# Fitting a nanobody to thymidylate kinase

This site on thymidylate kinase from an Oscillospiraceae bacterium mixes nonpolar patches, exposed backbone and charges of both signs. The chemical problem is to cover such a surface while replacing the hydrogen bonds that its polar groups otherwise make with water. The binder is a 112-residue nanobody. All structures and binding effects described here are computed, and none is measured.

Target sequence: MKCQPKAAKFPAALDKQTSKCYNKKDISSERCAMTRPLFIVFEGIDGCGKSTQLRLLSEYLQKRGRRVVTTAEPTDSATGKMLREALAGRDPRTAAEMAALFTLDRIHHNIAEDGIENCLKNGCDMLSDRYYYSSLAYQGSLVDYEWVRHMNVDCPEIRRPDLCIFLDIAPTTALSRIGRRGEQKEIYEKEETLSLVRATFMRVFDTLTDNVAIIDAGGTPEEVAAQIVAVVEPLLN

Starting nanobody: EVQLVESGGGLVQAGGSLRLSCVASGISIGLTQMAWYRQPPGNERDWVATIYLIDTEYADSVKGRFTVSRDNAKNTLYLQMNSLEPEDTATYYCWDSSENIWGQGTLVTVSS

The two are predicted to dock like this:
Amino acid sequence: MKCQPKAAKFPAALDKQTSKCYNKKDISSERCAMTRPLFIVFEGIDGCGKSTQLRLLSEYLQKRGRRVVTTAEPTDSATGKMLREALAGRDPRTAAEMAALFTLDRIHHNIAEDGIENCLKNGCDMLSDRYYYSSLAYQGSLVDYEWVRHMNVDCPEIRRPDLCIFLDIAPTTALSRIGRRGEQKEIYEKEETLSLVRATFMRVFDTLTDNVAIIDAGGTPEEVAAQIVAVVEPLLN
Amino acid sequence: EVQLVESGGGLVQAGGSLRLSCVASGISIGLTQMAWYRQPPGNERDWVATIYLIDTEYADSVKGRFTVSRDNAKNTLYLQMNSLEPEDTATYYCWDSSENIWGQGTLVTVSS
Repeated sequence: MKCQPKAAKFPAALDKQTSKCYNKKDISSERCAMTRPLFIVFEGIDGCGKSTQLRLLSEYLQKRGRRVVTTAEPTDSATGKMLREALAGRDPRTAAEMAALFTLDRIHHNIAEDGIENCLKNGCDMLSDRYYYSSLAYQGSLVDYEWVRHMNVDCPEIRRPDLCIFLDIAPTTALSRIGRRGEQKEIYEKEETLSLVRATFMRVFDTLTDNVAIIDAGGTPEEVAAQIVAVVEPLLN
Repeated sequence: EVQLVESGGGLVQAGGSLRLSCVASGISIGLTQMAWYRQPPGNERDWVATIYLIDTEYADSVKGRFTVSRDNAKNTLYLQMNSLEPEDTATYYCWDSSENIWGQGTLVTVSS
């Protein structure tokens, strides 16, 4: 593995076996500038712009010569399909069932052949739309918090992200972006709910040693993306 | 102690409206998923509607006629039932996901 300027990128044609060597090593000094793939997670209340910012960061990293894979939770697997039915309200489940089912979906997300661990071992950055911070906020506030935290944070098959980007947005702005309208009293109740969710995320971050960046998501997509780039750039060195 | 208490049931003519209430105590309902179910005479409980965070969902048989809502200050879940049909006759139950709690039910009878 050379410590000098990159002699070669990972060719797209390298098969899984070769790419999986993570050559890795070592060394005497630095590895190639692009040798350490990053696992970055986007969190926030609905309407905060996660999808847009995930795409913009992916494009930025690709322009910097990095290989990038994007993903989301719940996954497209069997457990993810169960979760989507429950979240939609068509198959309601208890908070404890949801906590366990999200954790199972997340374990699969980590260990699957096309999952987080193998993506990183093959030298690709992984950008995820939600991760265990969502479980700690949504399920951890309804059942024993330490149980949810232990299941996720201390699970040997659930990788800790290198960075969590929380897109912090005013609830009124989030509601406007997702088109939720109604009588004024109903709008106030929705604002209150989103405010409680936001506050819960802030408390979750206080319980963790994870690297979390709180990003003001109230500006234009370009302004928000610039803030994200500023917190991601130090990790690229 | 967590409790859910439904009220607002009664006898109504087809085409009429009723509003059901479910008052919760011992929990804050703002972050929990809550649902309405109904049990027609002699049948199993059927799912009617769910509210979770800012989202709602409805069984096909009630879409456009029923509306679930919540008042966090009163810790109360509502079901507004419009254009009622005799097939809507059932005991209606409120359910809370966080502690898997059911209310005692309120009877709705829709006459033709």

Numbering runs sequentially along each chain and follows no antibody scheme. Each mutant is made from, and compared with, the parent sequence, meaning the best design so far.

## The helix around target T193

The first mutant is G30→I, in the binder's CDR1 loop, where glycine only grazes target T193. Against the parent sequence, it likely wins on binding. Isoleucine rests against target E192, T193 and L196, probably burying helix surface that glycine leaves uncovered. The change is carried forward.

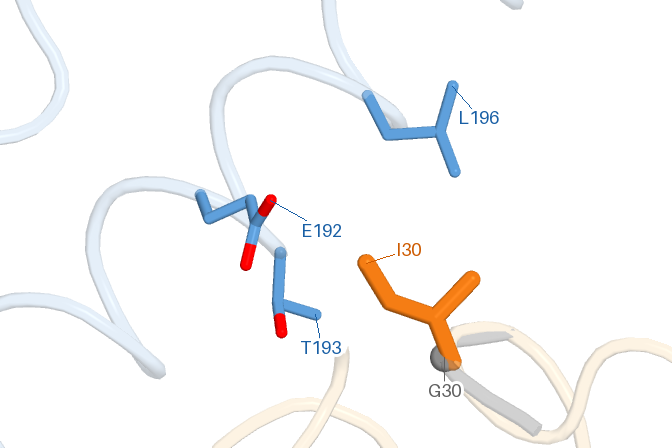
G30→I beside target E192, T193 and L196, with the old side chain in gray, the new one in orange and target residues in blue. In every panel, a dashed line is a polar contact in that particular model; the description keeps to bonds found in a majority of the models.

In CDR2, L53→Y replaces a leucine lying against target Y138 and T193. The resulting complex is likely far looser than the parent's. Tyrosine keeps those neighbors, reaches target D46, L194 and V197, and hydrogen-bonds to Y138. The added contacts do not explain the loss, though a large ring with a hydroxyl may crowd a space suited to leucine. L53 stays.

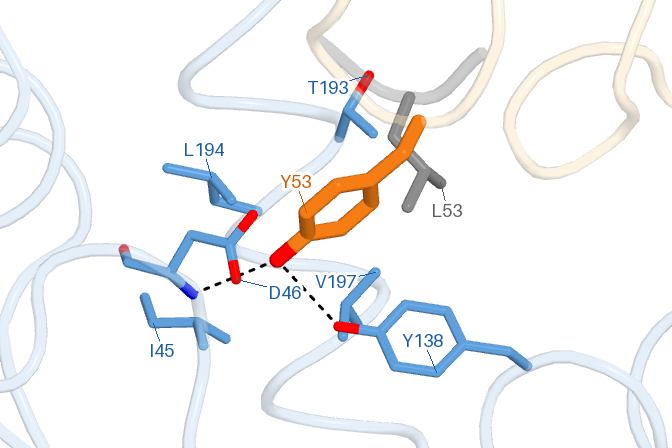
L53→Y with target D46, Y138, T193, L194 and V197.

Next door, I54→V shortens a side chain that contacts target K190, T193 and L194. Once it is introduced, the predicted interaction is essentially unaltered. Valine keeps these partners and also meets target L175, suggesting that either branched, nonpolar residue serves. The parent retains I54.

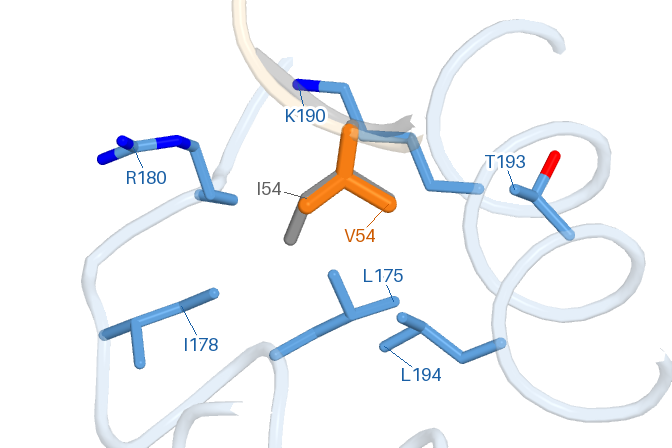
I54→V among target L175, K190, T193 and L194.

## The stretch from target A86 to A95

T50→I changes a CDR2 threonine that touches target G89 and hydrogen-bonds to its backbone. Engineered into the parent sequence, it loosens predicted binding. Isoleucine still touches G89 but has no hydroxyl, so it probably covers a polar backbone group without offering a partner. Threonine is kept.

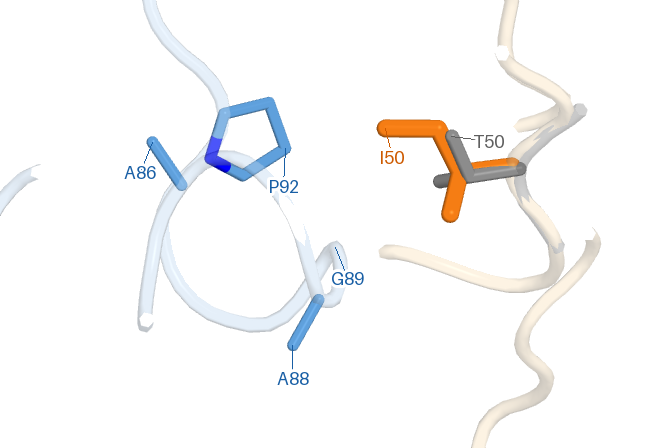
T50→I near target A88 and G89.

In CDR3, S97→N replaces a serine that leans on target T94 and forms a backbone-to-backbone hydrogen bond with target A95. This mutant likely beats the parent on binding. The backbone bond remains, and the new contacts appear elsewhere: binder Q33 meets target L87, and binder T50 touches target A88 and bonds to its backbone, while binder W47 gives up its bond to target G89. The gain may come from a resettling of the whole stretch. N97 joins the parent sequence.

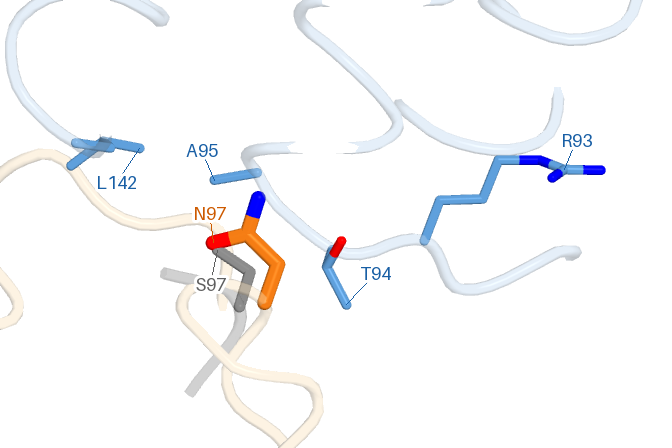
S97→N alongside target R93, T94 and A95.

N97→D then alters that asparagine, whose backbone pairs with target A95. The complex bearing it is likely much looser than the parent's. Aspartate keeps the pairing and touches target T94. However, binder Q33 loses target L87, and the hydrogen bond to target G89 passes from binder Y37 to W47 and T50. Since aspartate and asparagine are nearly the same shape, the cost plausibly comes from drawing a charge out of water with no salt bridge in return. The parent keeps N97.

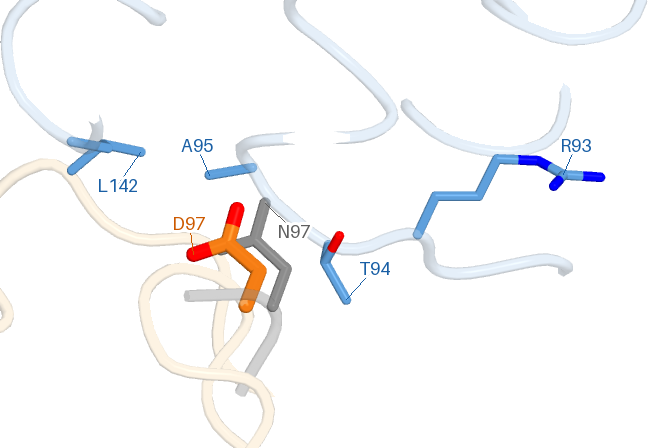
N97→D alongside target R93, T94 and A95.

Y52→K + N100→G changes a CDR2 tyrosine resting on target L87 and a CDR3 asparagine resting on target T94. With both introduced, the predicted interaction weakens. Lysine touches target A88 and bonds to the backbone of L87 and A88, while glycine hardly reaches T94. Binder E57 gains a salt bridge to target R90, but binder Q33 and Y37 lose their bonds to L87 and G89. Lost packing at either changed position could be responsible, and this mutant cannot separate them. Neither change is kept.

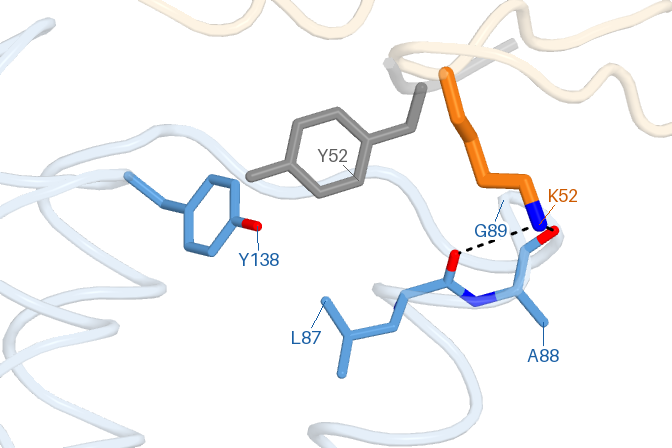
Y52→K, one of the paired changes, near target L87, A88 and G89.

## CDR1 beside target L196

L31→Y replaces a binder leucine that sits against target L196. The change is predicted to loosen binding sharply. Tyrosine contacts target S141 and L142 and hydrogen-bonds to target T200 and the backbone of L196. Meanwhile, binder I30, Q33 and Y37 lose contacts with target E192, L87 and G89, respectively. The larger residue seems to make its own contacts at the expense of the wider fit, and L31 stays.

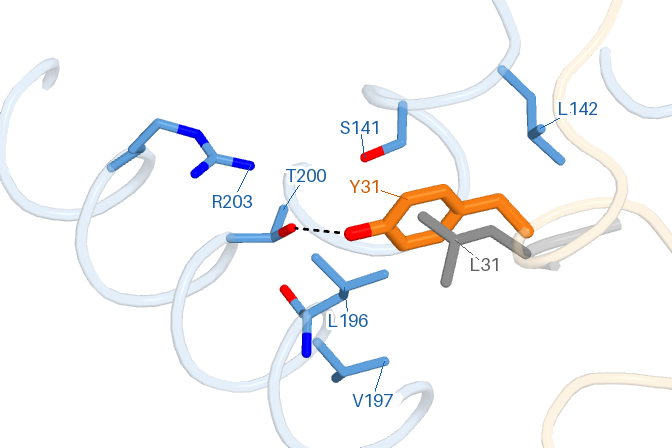
L31→Y among target S141, L142, L196 and T200.

L31→R puts arginine in place of the same leucine on target L196. Against the parent sequence, it likely loses by a wide margin. Arginine touches target S141, L142 and L196 and hydrogen-bonds to S141, but it brings positive charge close to target R203. Binder Q33 and Y37 again lose their backbone bonds. Repulsion may contribute, although the tyrosine result suggests a more general preference for a compact, nonpolar side chain. Leucine remains.

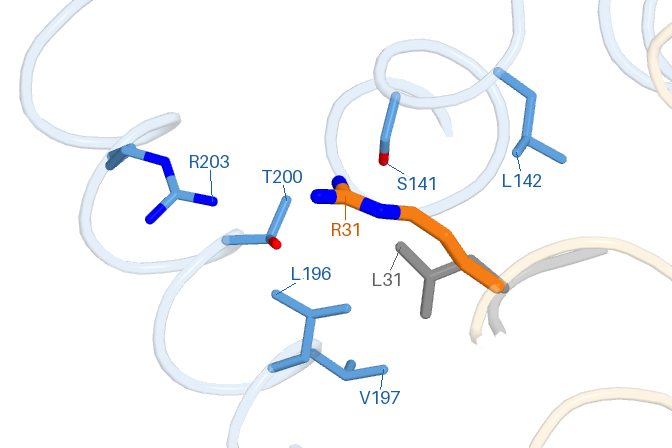
L31→R among target S141, L142, L196 and R203.

## The loops around target L87 and A88

D55→R + E57→Y changes two acidic CDR2 residues. Binder D55 forms a salt bridge with target R180 but lies near the like charge of target D46, and binder E57 only brushes target A88. The complex with this pair is likely tighter than the parent's. R55 trades the R180 bridge for one with D46, and Y57 lies across target L87 and A88. Relieved repulsion and added packing are both plausible causes, though their shares are unknown. Both changes are carried forward.

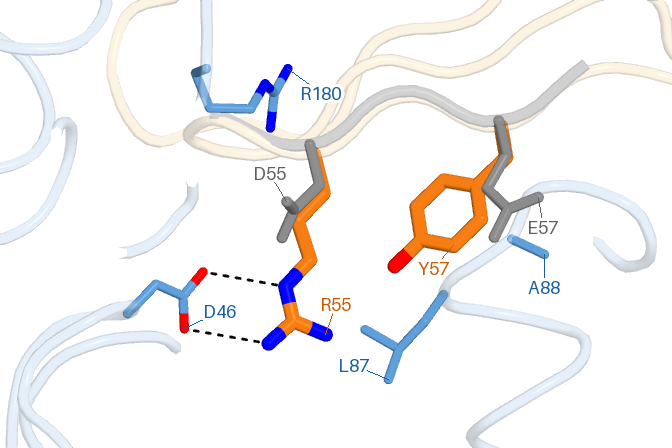
D55→R + E57→Y with target D46, L87, A88 and R180.

Back in CDR3, N97→R replaces the asparagine that now touches target T94 and A95 and pairs with the A95 backbone. Once it is introduced, the modelled interaction weakens. Arginine preserves those contacts, reaches target M98, and bonds to the backbone of target A86 and R93, while binder Y57 slips off target L87. As with aspartate, a charge without a salt bridge may cost more than it earns. N97 is retained.

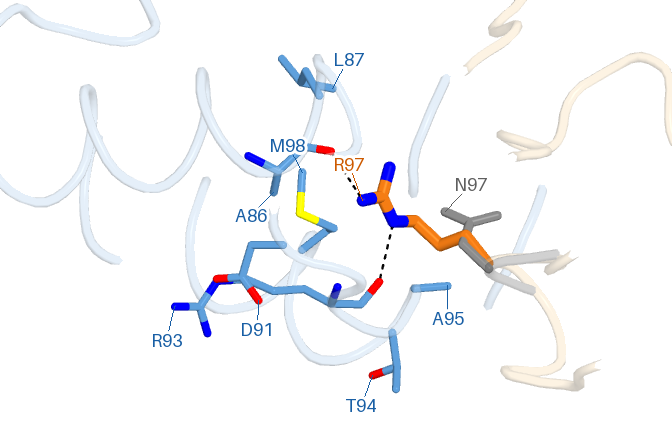
N97→R with target A86, R93, T94, A95 and M98.

Y52→W enlarges the CDR2 ring that rests on target L87. Engineered into the parent sequence, it roughly preserves predicted binding. Tryptophan keeps L87 and adds target Y138. Either aromatic residue appears adequate, with no clear reward for the extra surface, so Y52 stays.

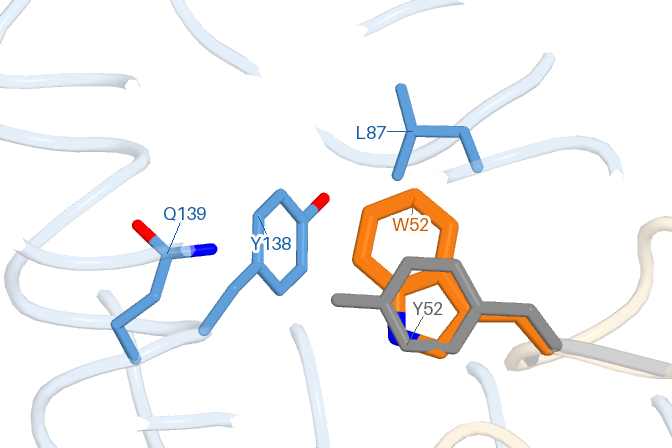
Y52→W near target L87 and Y138.

Y57→V shrinks the binder side chain that covers target L87 and A88. Compared with the parent, this mutant likely binds far more weakly. Valine makes no lasting contact with the target, so being nonpolar is apparently insufficient without the reach. This supports a role for Y57 in the earlier pair, while leaving the contribution of R55 unresolved. Tyrosine is kept.

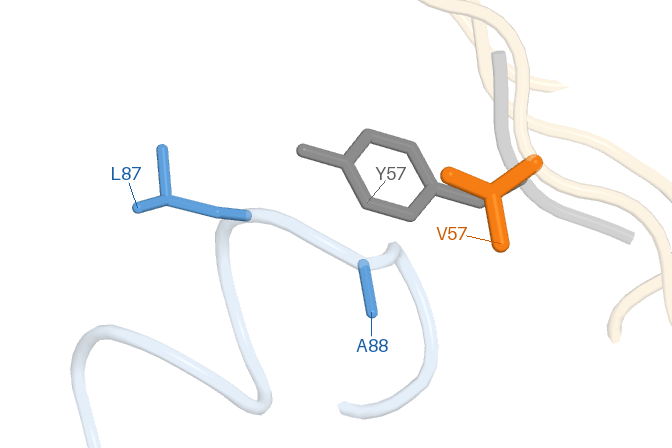
Y57→V opposite target L87 and A88.

I30→N + T50→P alters the CDR1 isoleucine on target E192, T193 and L196, along with the CDR2 threonine that touches target A88 and G89 and bonds to the A88 backbone. The complex is likely far looser than the parent's. Asparagine only skims T193 and L196, and proline keeps the packing but loses the hydrogen bond. Both losses echo earlier mutants, but the blame cannot be divided. Neither change is adopted.

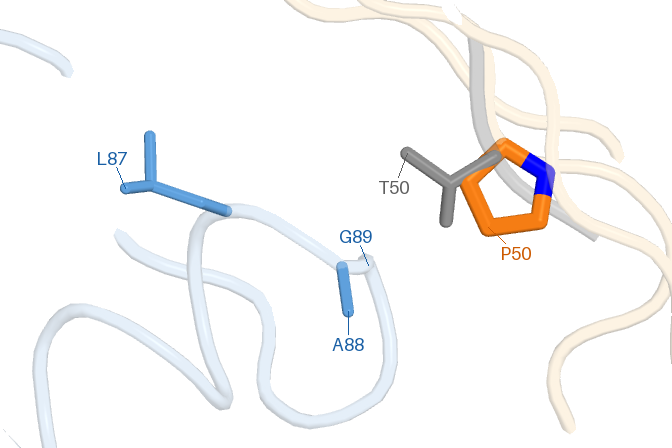
T50→P, one of the paired changes, near target L87, A88 and G89.

## What this target wants from a binder

The best design overall carries G30→I + D55→R + E57→Y + S97→N. It is predicted to bind far better than the starting nanobody, and its interface is modelled with confidence.

Final nanobody: EVQLVESGGGLVQAGGSLRLSCVASGISIILTQMAWYRQPPGNERDWVATIYLIRTYYADSVKGRFTVSRDNAKNTLYLQMNSLEPEDTATYYCWDNSENIWGQGTLVTVSS

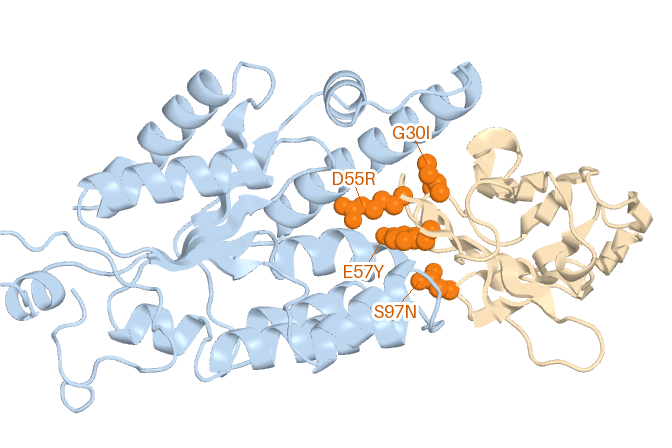
The final complex, with the target in pale blue, the binder in pale orange and the side chains that differ from the start as orange spheres.

Along the target helix from K190 to L196, the predictions favor medium-sized, nonpolar binder residues: isoleucine at 30, leucine at 31 and 53, and isoleucine or valine at 54. Over target L87 and A88 they favor rings, with tyrosine or tryptophan at binder position 52 and tyrosine at 57. Arginine at 55 complements target D46, though its benefit is seen only together with Y57.

The target's exposed backbone from A86 to A95 is best served in these models by neutral hydrogen-bonding residues, notably binder T50 and N97, supported by the unchanged Q33 and Y37. The predictions argue against bulky, polar-tipped residues at binder positions 31 and 53, either charge at 97, losing the hydroxyl at 50, and a short side chain at 57. Added contacts appear to help only when the side chain suits the space and its chemistry.